Researcher: The starting design is a 65-residue minibinder against a DUF4232 domain-containing protein from Streptomyces.

Target: MRIATRFVSRATASSMVVAALALVGFQATVQTASAATAGAPSVVTCTTANTKLTVTEVSRPINHLLLKATNTGTKPCYAYIAPYLRAGADAQAPVSWAEETTPQAVVTLEPGQSAYAGITTSTPDGEGGAKEKTLGVVFADRNGHAINKEKTLKLPKDGVFFNSAATVTYWQDNAKDALAW

Starting binder: QKFFSKEVAKNILKIFKNPPTEKDLEEFLKETPGLSEEQKKPVEVYFRMFPKRLPRLAKEYLKEQ

Here is the predicted structure of the unmutated complex.
Amino acid sequence: MRIATRFVSRATASSMVVAALALVGFQATVQTASAATAGAPSVVTCTTANTKLTVTEVSRPINHLLLKATNTGTKPCYAYIAPYLRAGADAQAPVSWAEETTPQAVVTLEPGQSAYAGITTSTPDGEGGAKEKTLGVVFADRNGHAINKEKTLKLPKDGVFFNSAATVTYWQDNAKDALAW
Amino acid sequence: QKFFSKEVAKNILKIFKNPPTEKDLEEFLKETPGLSEEQKKPVEVYFRMFPKRLPRLAKEYLKEQ
Repeated sequence: MRIATRFVSRATASSMVVAALALVGFQATVQTASAATAGAPSVVTCTTANTKLTVTEVSRPINHLLLKATNTGTKPCYAYIAPYLRAGADAQAPVSWAEETTPQAVVTLEPGQSAYAGITTSTPDGEGGAKEKTLGVVFADRNGHAINKEKTLKLPKDGVFFNSAATVTYWQDNAKDALAW
Repeated sequence: QKFFSKEVAKNILKIFKNPPTEKDLEEFLKETPGLSEEQKKPVEVYFRMFPKRLPRLAKEYLKEQ
């Protein structure tokens, strides 16, 4: 009674034979063309030197910022792991990374593409805190080493409140995932 | 992050100037061979982003020894 049909063999066999002969001929031609294109562009590390960084306040969720890094270079770059963040000029430690937000694959930015990190600035169960006017940003390399010079961003309005519960996501390839945390 | 040995803390205080320079970091790494990645990363983060904390953390570590 089930049809599950393996009609694939009928049409596929005829198409595969013709496609196989064409693929062999095209494979030889494609192999020559592929050899000519074998010099794929190298991928570099995203840094403060080859990206434009912006930070914005979002209306939802509350107490969140969106950090956006846009590749301004001519080569693809990897946005490894998460940004190191200095919340305010007198910060004593980097903002904690939300390791649960590790992407399934390294976020790769073609020229003009953007990566996103969501920043939770405070929570009600956090302690202390102050209104901060700047955000320092440093990229990590593939091994988590802090690299290149810090870029300092001005925070929106007259500053943003940060407390001990502040966290930042790993880089995401879209803003929605960055803000889901 | 905590500094994990007496040698690391002593070399931070000996080598890093105020403000510290890239040359100081290069000298520190040369003079403190055999560091794990877990030891290097905190020094680099503090060097680049929290340079005033770096000598303070090293002093606090040594005081507890």

How does it sit?

Modeller: Every structure and outcome here is computed, and none is measured in an assay. The binder's third helix lays Glu37, Lys40, Lys41, Glu44 and Arg48 along the target's Asn143–Ala146 loop, while Val45 and Met49 reach the target's strands. Binder Phe50, in the following loop, and Arg53, in helix four, meet the target's Ala91–Pro94 loop.

Researcher: Is E37G with F50M deleterious to binding?

Modeller: Yes, severely so in the prediction. Binder Glu37 hydrogen-bonds to target His145, and Phe50 rests against target Arg86 and Ala91–Pro94. The mutant cannot be placed reliably, and the blame cannot be divided. The starting design remains the parent sequence.

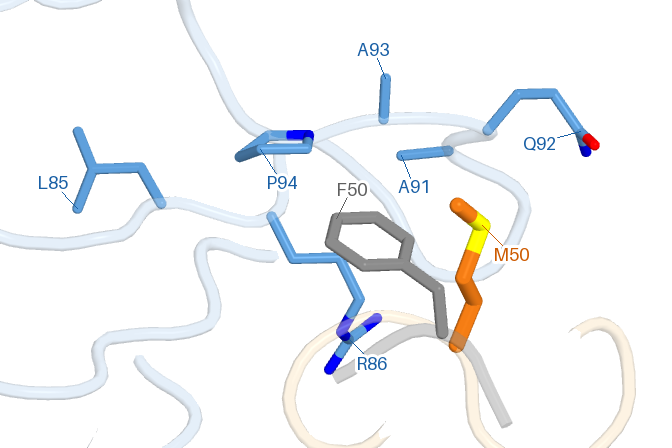
F50M overlaid on the earlier pose near target Arg86 and Ala91–Pro94, with the old side chain gray, the new orange and target residues blue. Here and below, any dashes link polar atoms that lie close in one sampled model; a bond that most other predictions lack is treated as absent in the text.

Researcher: True or false: K41R with E44S would boost affinity.

Modeller: True, predicted affinity rises. Arg41 keeps lysine's hydrogen bond to the target's Asn143 backbone. Ser44 trades glutamate's bond to target His145 for one to the Ala146 backbone. A small hydroxyl side chain may fit this loop better, though neither edit is isolated. This mutant becomes the parent sequence.

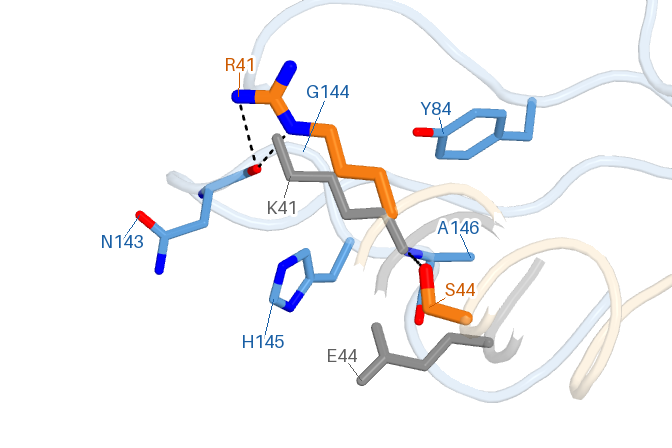
K41R and E44S beside target Tyr84 and Asn143–Ala146.

Researcher: Tell me whether R41Q with F50Y binds better or worse than the parent sequence.

Modeller: Worse, as modelled. Gln41 bonds to target Tyr84, giving up Asn143 and His145. Tyr50 gains a hydrogen bond to the target's Ala93 backbone but loses Ala91. The new bonds apparently fail to compensate, and neither edit is kept.

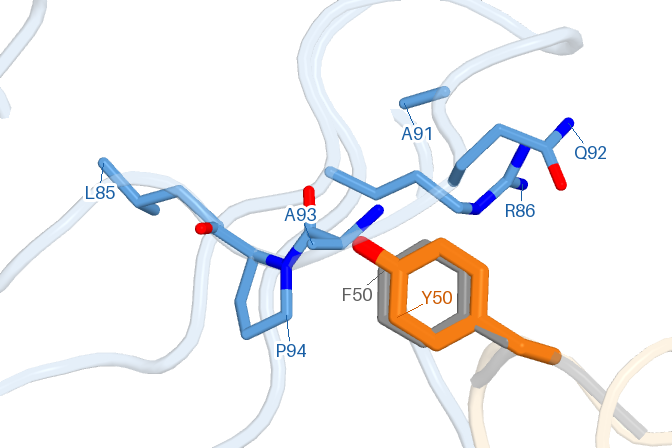
F50Y beside target Arg86 and Ala91–Pro94.

Researcher: What's the effect of K40T with R41M?

Modeller: Neutral, by prediction. Thr40 hydrogen-bonds to target His145, which lysine only leans against. Met41 loses the bond to target Asn143, keeps Gly144 and His145, and reaches Phe7. Gains and losses may cancel, and the parent sequence stays.

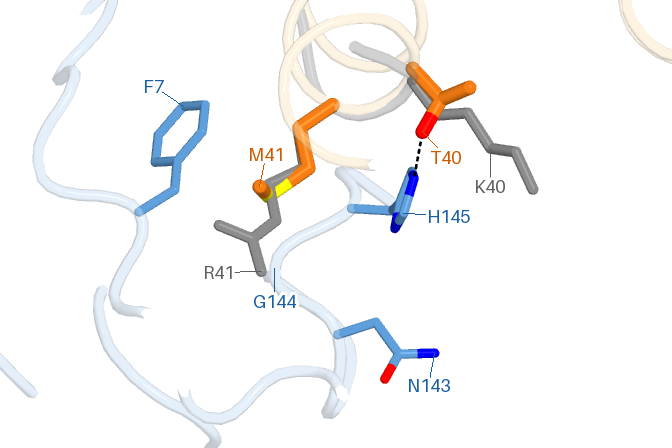
K40T and R41M near target Phe7 and Asn143–His145, with the old binder overlaid on the new pose.

Researcher: What happens to binding in the mutant with M49G and F50M?

Modeller: It likely falls sharply, so neither edit is retained. Binder Met49 nestles against target Tyr84, Leu85, Arg86 and Val138, and glycine has no side chain to fill that space. The binder's Phe50 ring goes too, and no dependable bound arrangement emerges.

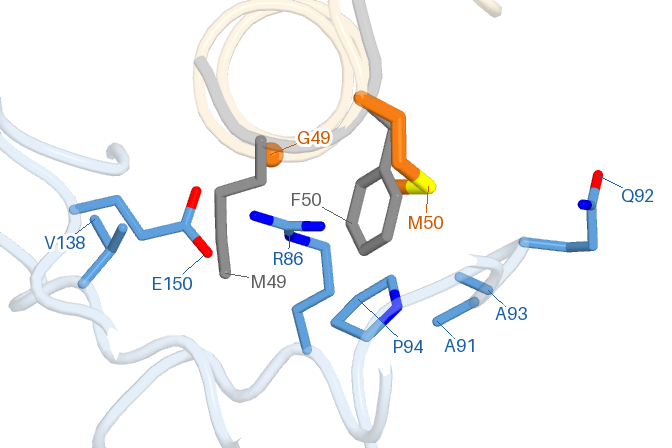
M49G and F50M overlaid on the earlier pose near target Arg86, Pro94 and Val138.

Researcher: I'm thinking about E22A. Worth it?

Modeller: Probably not; binding is predicted to fall steeply. Glu22, in the binder's second helix, only grazes target Asn148, yet the mutant has no convincing placement. So slight a contact doesn't explain the loss. Glu22 stays.

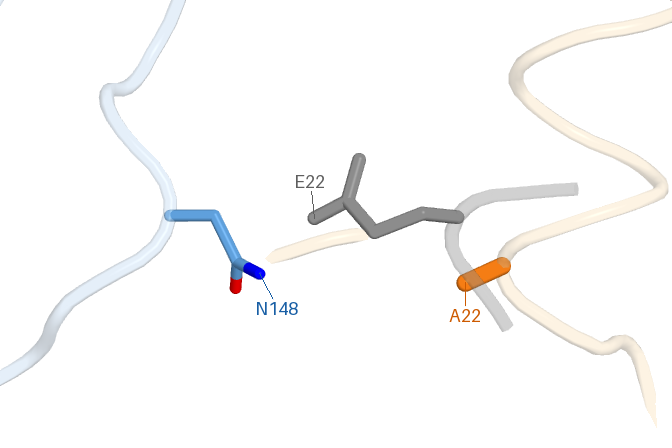
E22A near target Asn148.

Researcher: Is F50Q with R53L deleterious?

Modeller: Yes, a large loss is predicted, and both edits are dropped. Polar glutamine replaces the ring lying against the target's Ala91–Pro94 loop, and leucine cannot reproduce arginine's hydrogen bond to target Gln92. Either could matter, but the mutant's position is too uncertain to show new contacts.

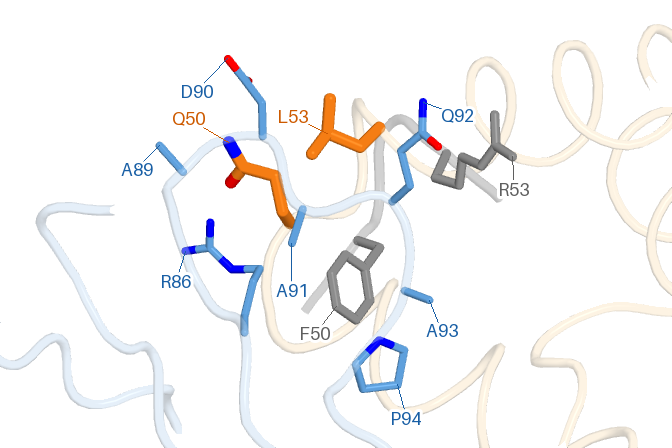
F50Q and R53L near target Arg86 and Ala89–Pro94.

Researcher: True or false: K40N with R48K would raise affinity.

Modeller: False; computed affinity goes down. Asn40 still touches target His145, and Lys48 still touches target Ala146 and Ile147. Arginine's hydrogen bond to the Ala146 backbone disappears, a plausible cause, although the edits come together. The parent sequence stands.

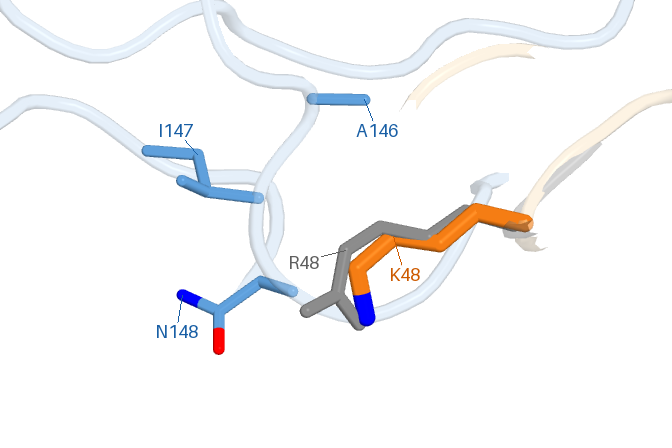
R48K beside target Ala146, Ile147 and Asn148.

Researcher: Does Y46S with M49L leave binding better or worse?

Modeller: Far worse, in the prediction. Tyr46, in the binder's third helix, only brushes target Gln92–Pro94, while Met49 sits on the target's strands. Without a trustworthy bound structure for the mutant, the contacts cannot say which edit is responsible. The pair is discarded.

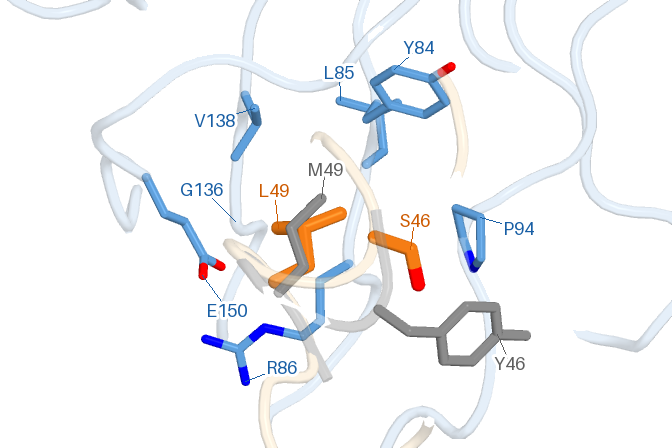
Y46S and M49L overlaid on the earlier pose near target Tyr84–Arg86, Pro94 and Val138.

Researcher: What's the effect of S36T with K59E?

Modeller: Positive, as computed. Neither binder position, 36 in a loop or 59 in helix four, steadily touches the target before or after. Elsewhere, binder Glu37 gains a backbone hydrogen bond to target His145 and Ser44 settles against target Ala146, while Arg53 loses its bond to target Gln92. The benefit may be indirect. This mutant becomes the parent sequence.

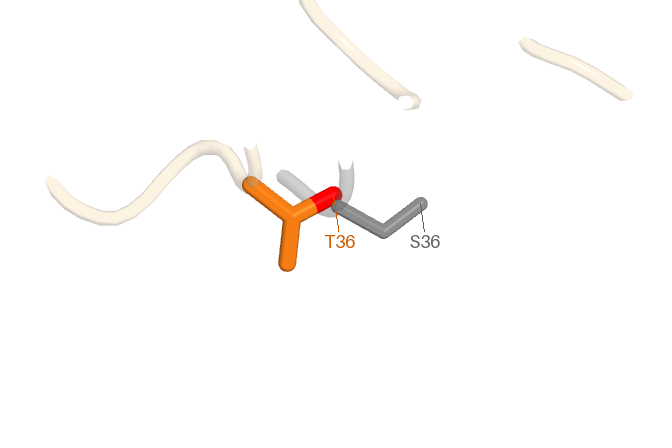
S36T, with no target residue close enough to draw.

Researcher: What happens to binding with L35I?

Modeller: It likely drops a long way, so Leu35 stays. Neither side chain makes lasting target contact from this binder loop. Bonds to target Arg86 and Gln92 appear, but binder Glu37 loses its backbone bond to target His145, and Phe50 leaves target Arg86. Isoleucine branches nearer the backbone and might reshape the loop, though the contacts don't establish that.

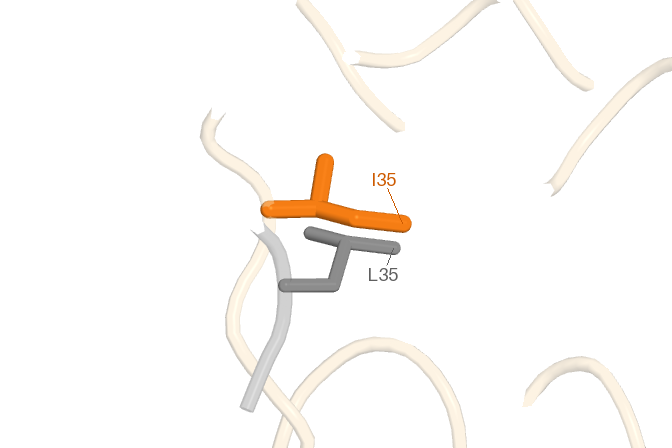
L35I, with the old binder overlaid on the new pose and no target residue nearby.

Researcher: Is R48Q with F50Y worth making?

Modeller: Probably not; weaker binding is expected. Gln48 loses the bond to the target's Ala146 backbone and the contact with Ile147. Tyr50 keeps phenylalanine's contacts and adds a bond to the target's Ala93 backbone. That casts suspicion on position 48 without clearing tyrosine. Neither edit carries forward.

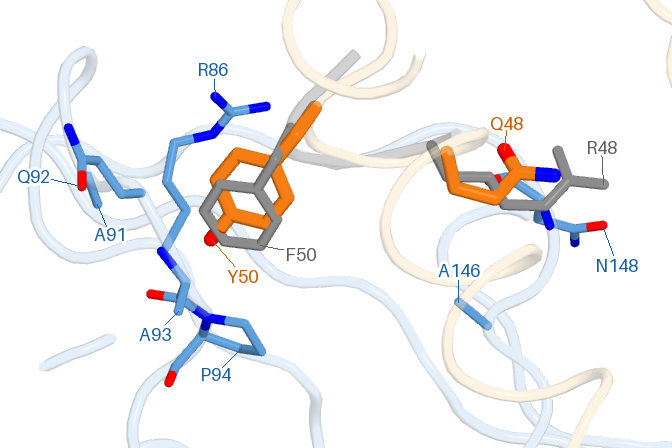
R48Q and F50Y near target Arg86, Ala91–Pro94, Ala146 and Asn148.

Researcher: Is M49Y deleterious?

Modeller: Yes, strongly, as modelled. Methionine fits against target Tyr84–Arg86 and Val138, whereas the tyrosine mutant finds no reliable fit. Its rigid, hydroxyl-tipped ring may be too bulky there. The parent sequence is unchanged.

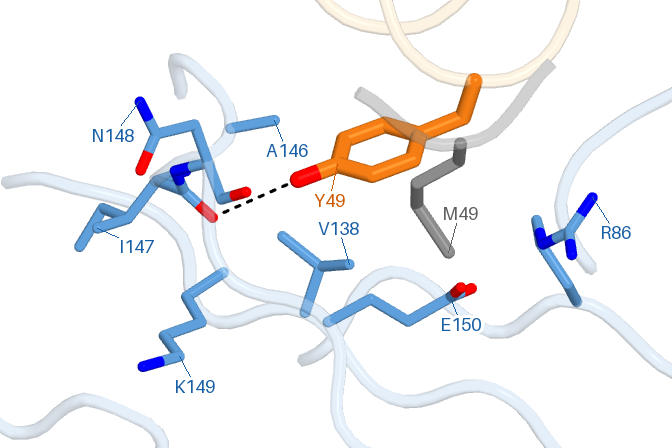
M49Y near target Arg86, Val138 and Ala146–Glu150.

Researcher: True or false: M49L alone would boost affinity.

Modeller: True, predicted affinity goes up. Leu49 keeps target Tyr84, Leu85 and Val138, adds Gly136 and Glu150, and now meets Arg86 through a hydrogen bond from its own backbone. Binder Arg48 gains a bond to the target's Asn148 backbone, and Arg53 regains its bond to target Gln92. Compact, branched leucine seems to suit these strands. That points to Y46S in the earlier pairing, although the background differs. This mutant becomes the parent sequence.

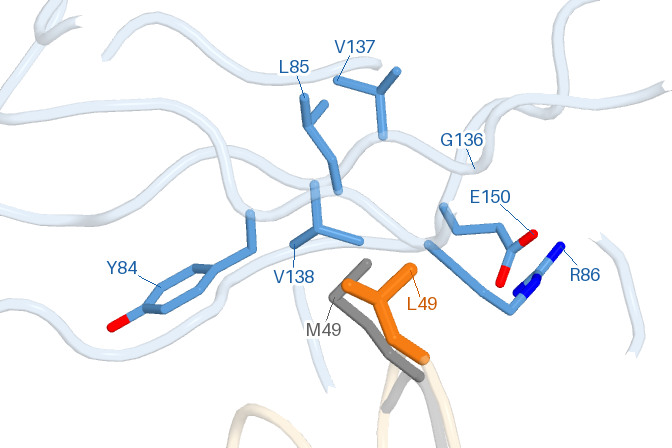
M49L beside target Tyr84–Arg86, Gly136–Val138 and Glu150.

Researcher: Tell me whether R53P binds better or worse than the parent sequence.

Modeller: Much worse, by prediction, so Arg53 stays. Arginine bonds to both the backbone and side chain of target Gln92, while proline holds no steady contact and may distort helix four. Contacts shift elsewhere too, with binder Lys40 leaving target His145 and Leu49 leaving target Leu85.

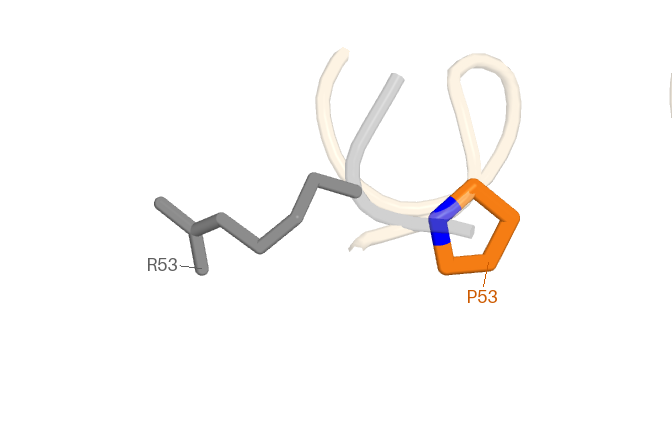
R53P, with the old binder overlaid on the new pose and no target residue nearby.

Researcher: Which design is best overall?

Modeller: The one carrying S36T, K41R, E44S, M49L and K59E. It is predicted to bind far better than the start, with a confidently modelled interface.

Final binder: QKFFSKEVAKNILKIFKNPPTEKDLEEFLKETPGLTEEQKRPVSVYFRLFPKRLPRLAEEYLKEQ

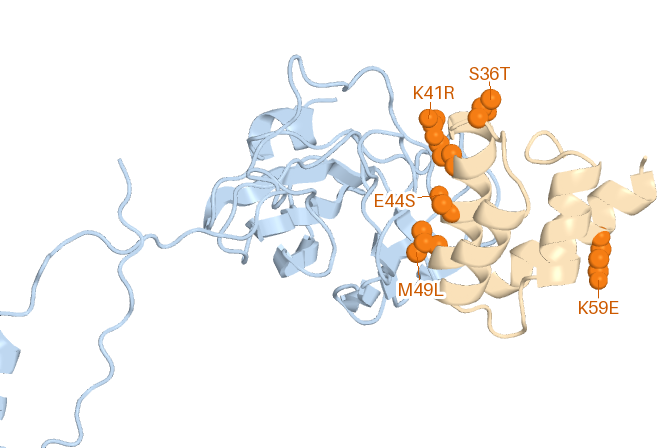
The final complex, with the target pale blue, the binder pale orange and side chains that differ from the start as orange spheres.

Researcher: What does this target want from a binder?

Modeller: The predictions favor a hydrophobic centre flanked by hydrogen bonds. At the centre, binder Val45 and Leu49 cover the target's strands, and Phe50 lies against its Ala91–Pro94 loop. On one side, binder Glu37 and Lys40 meet target His145, while Arg41, a small Ser44 and Arg48 bond to that loop's backbone. On the other, binder Arg53 holds target Gln92.

Binder positions 40 and 41 tolerate some change. The predictions disfavor tyrosine at 49 and proline at 53. Glycine at 49 and replacements of Tyr46, Arg48 or Phe50 also fare poorly, though only paired edits show this. Glu22 and Leu35 are worth keeping despite little or no target contact.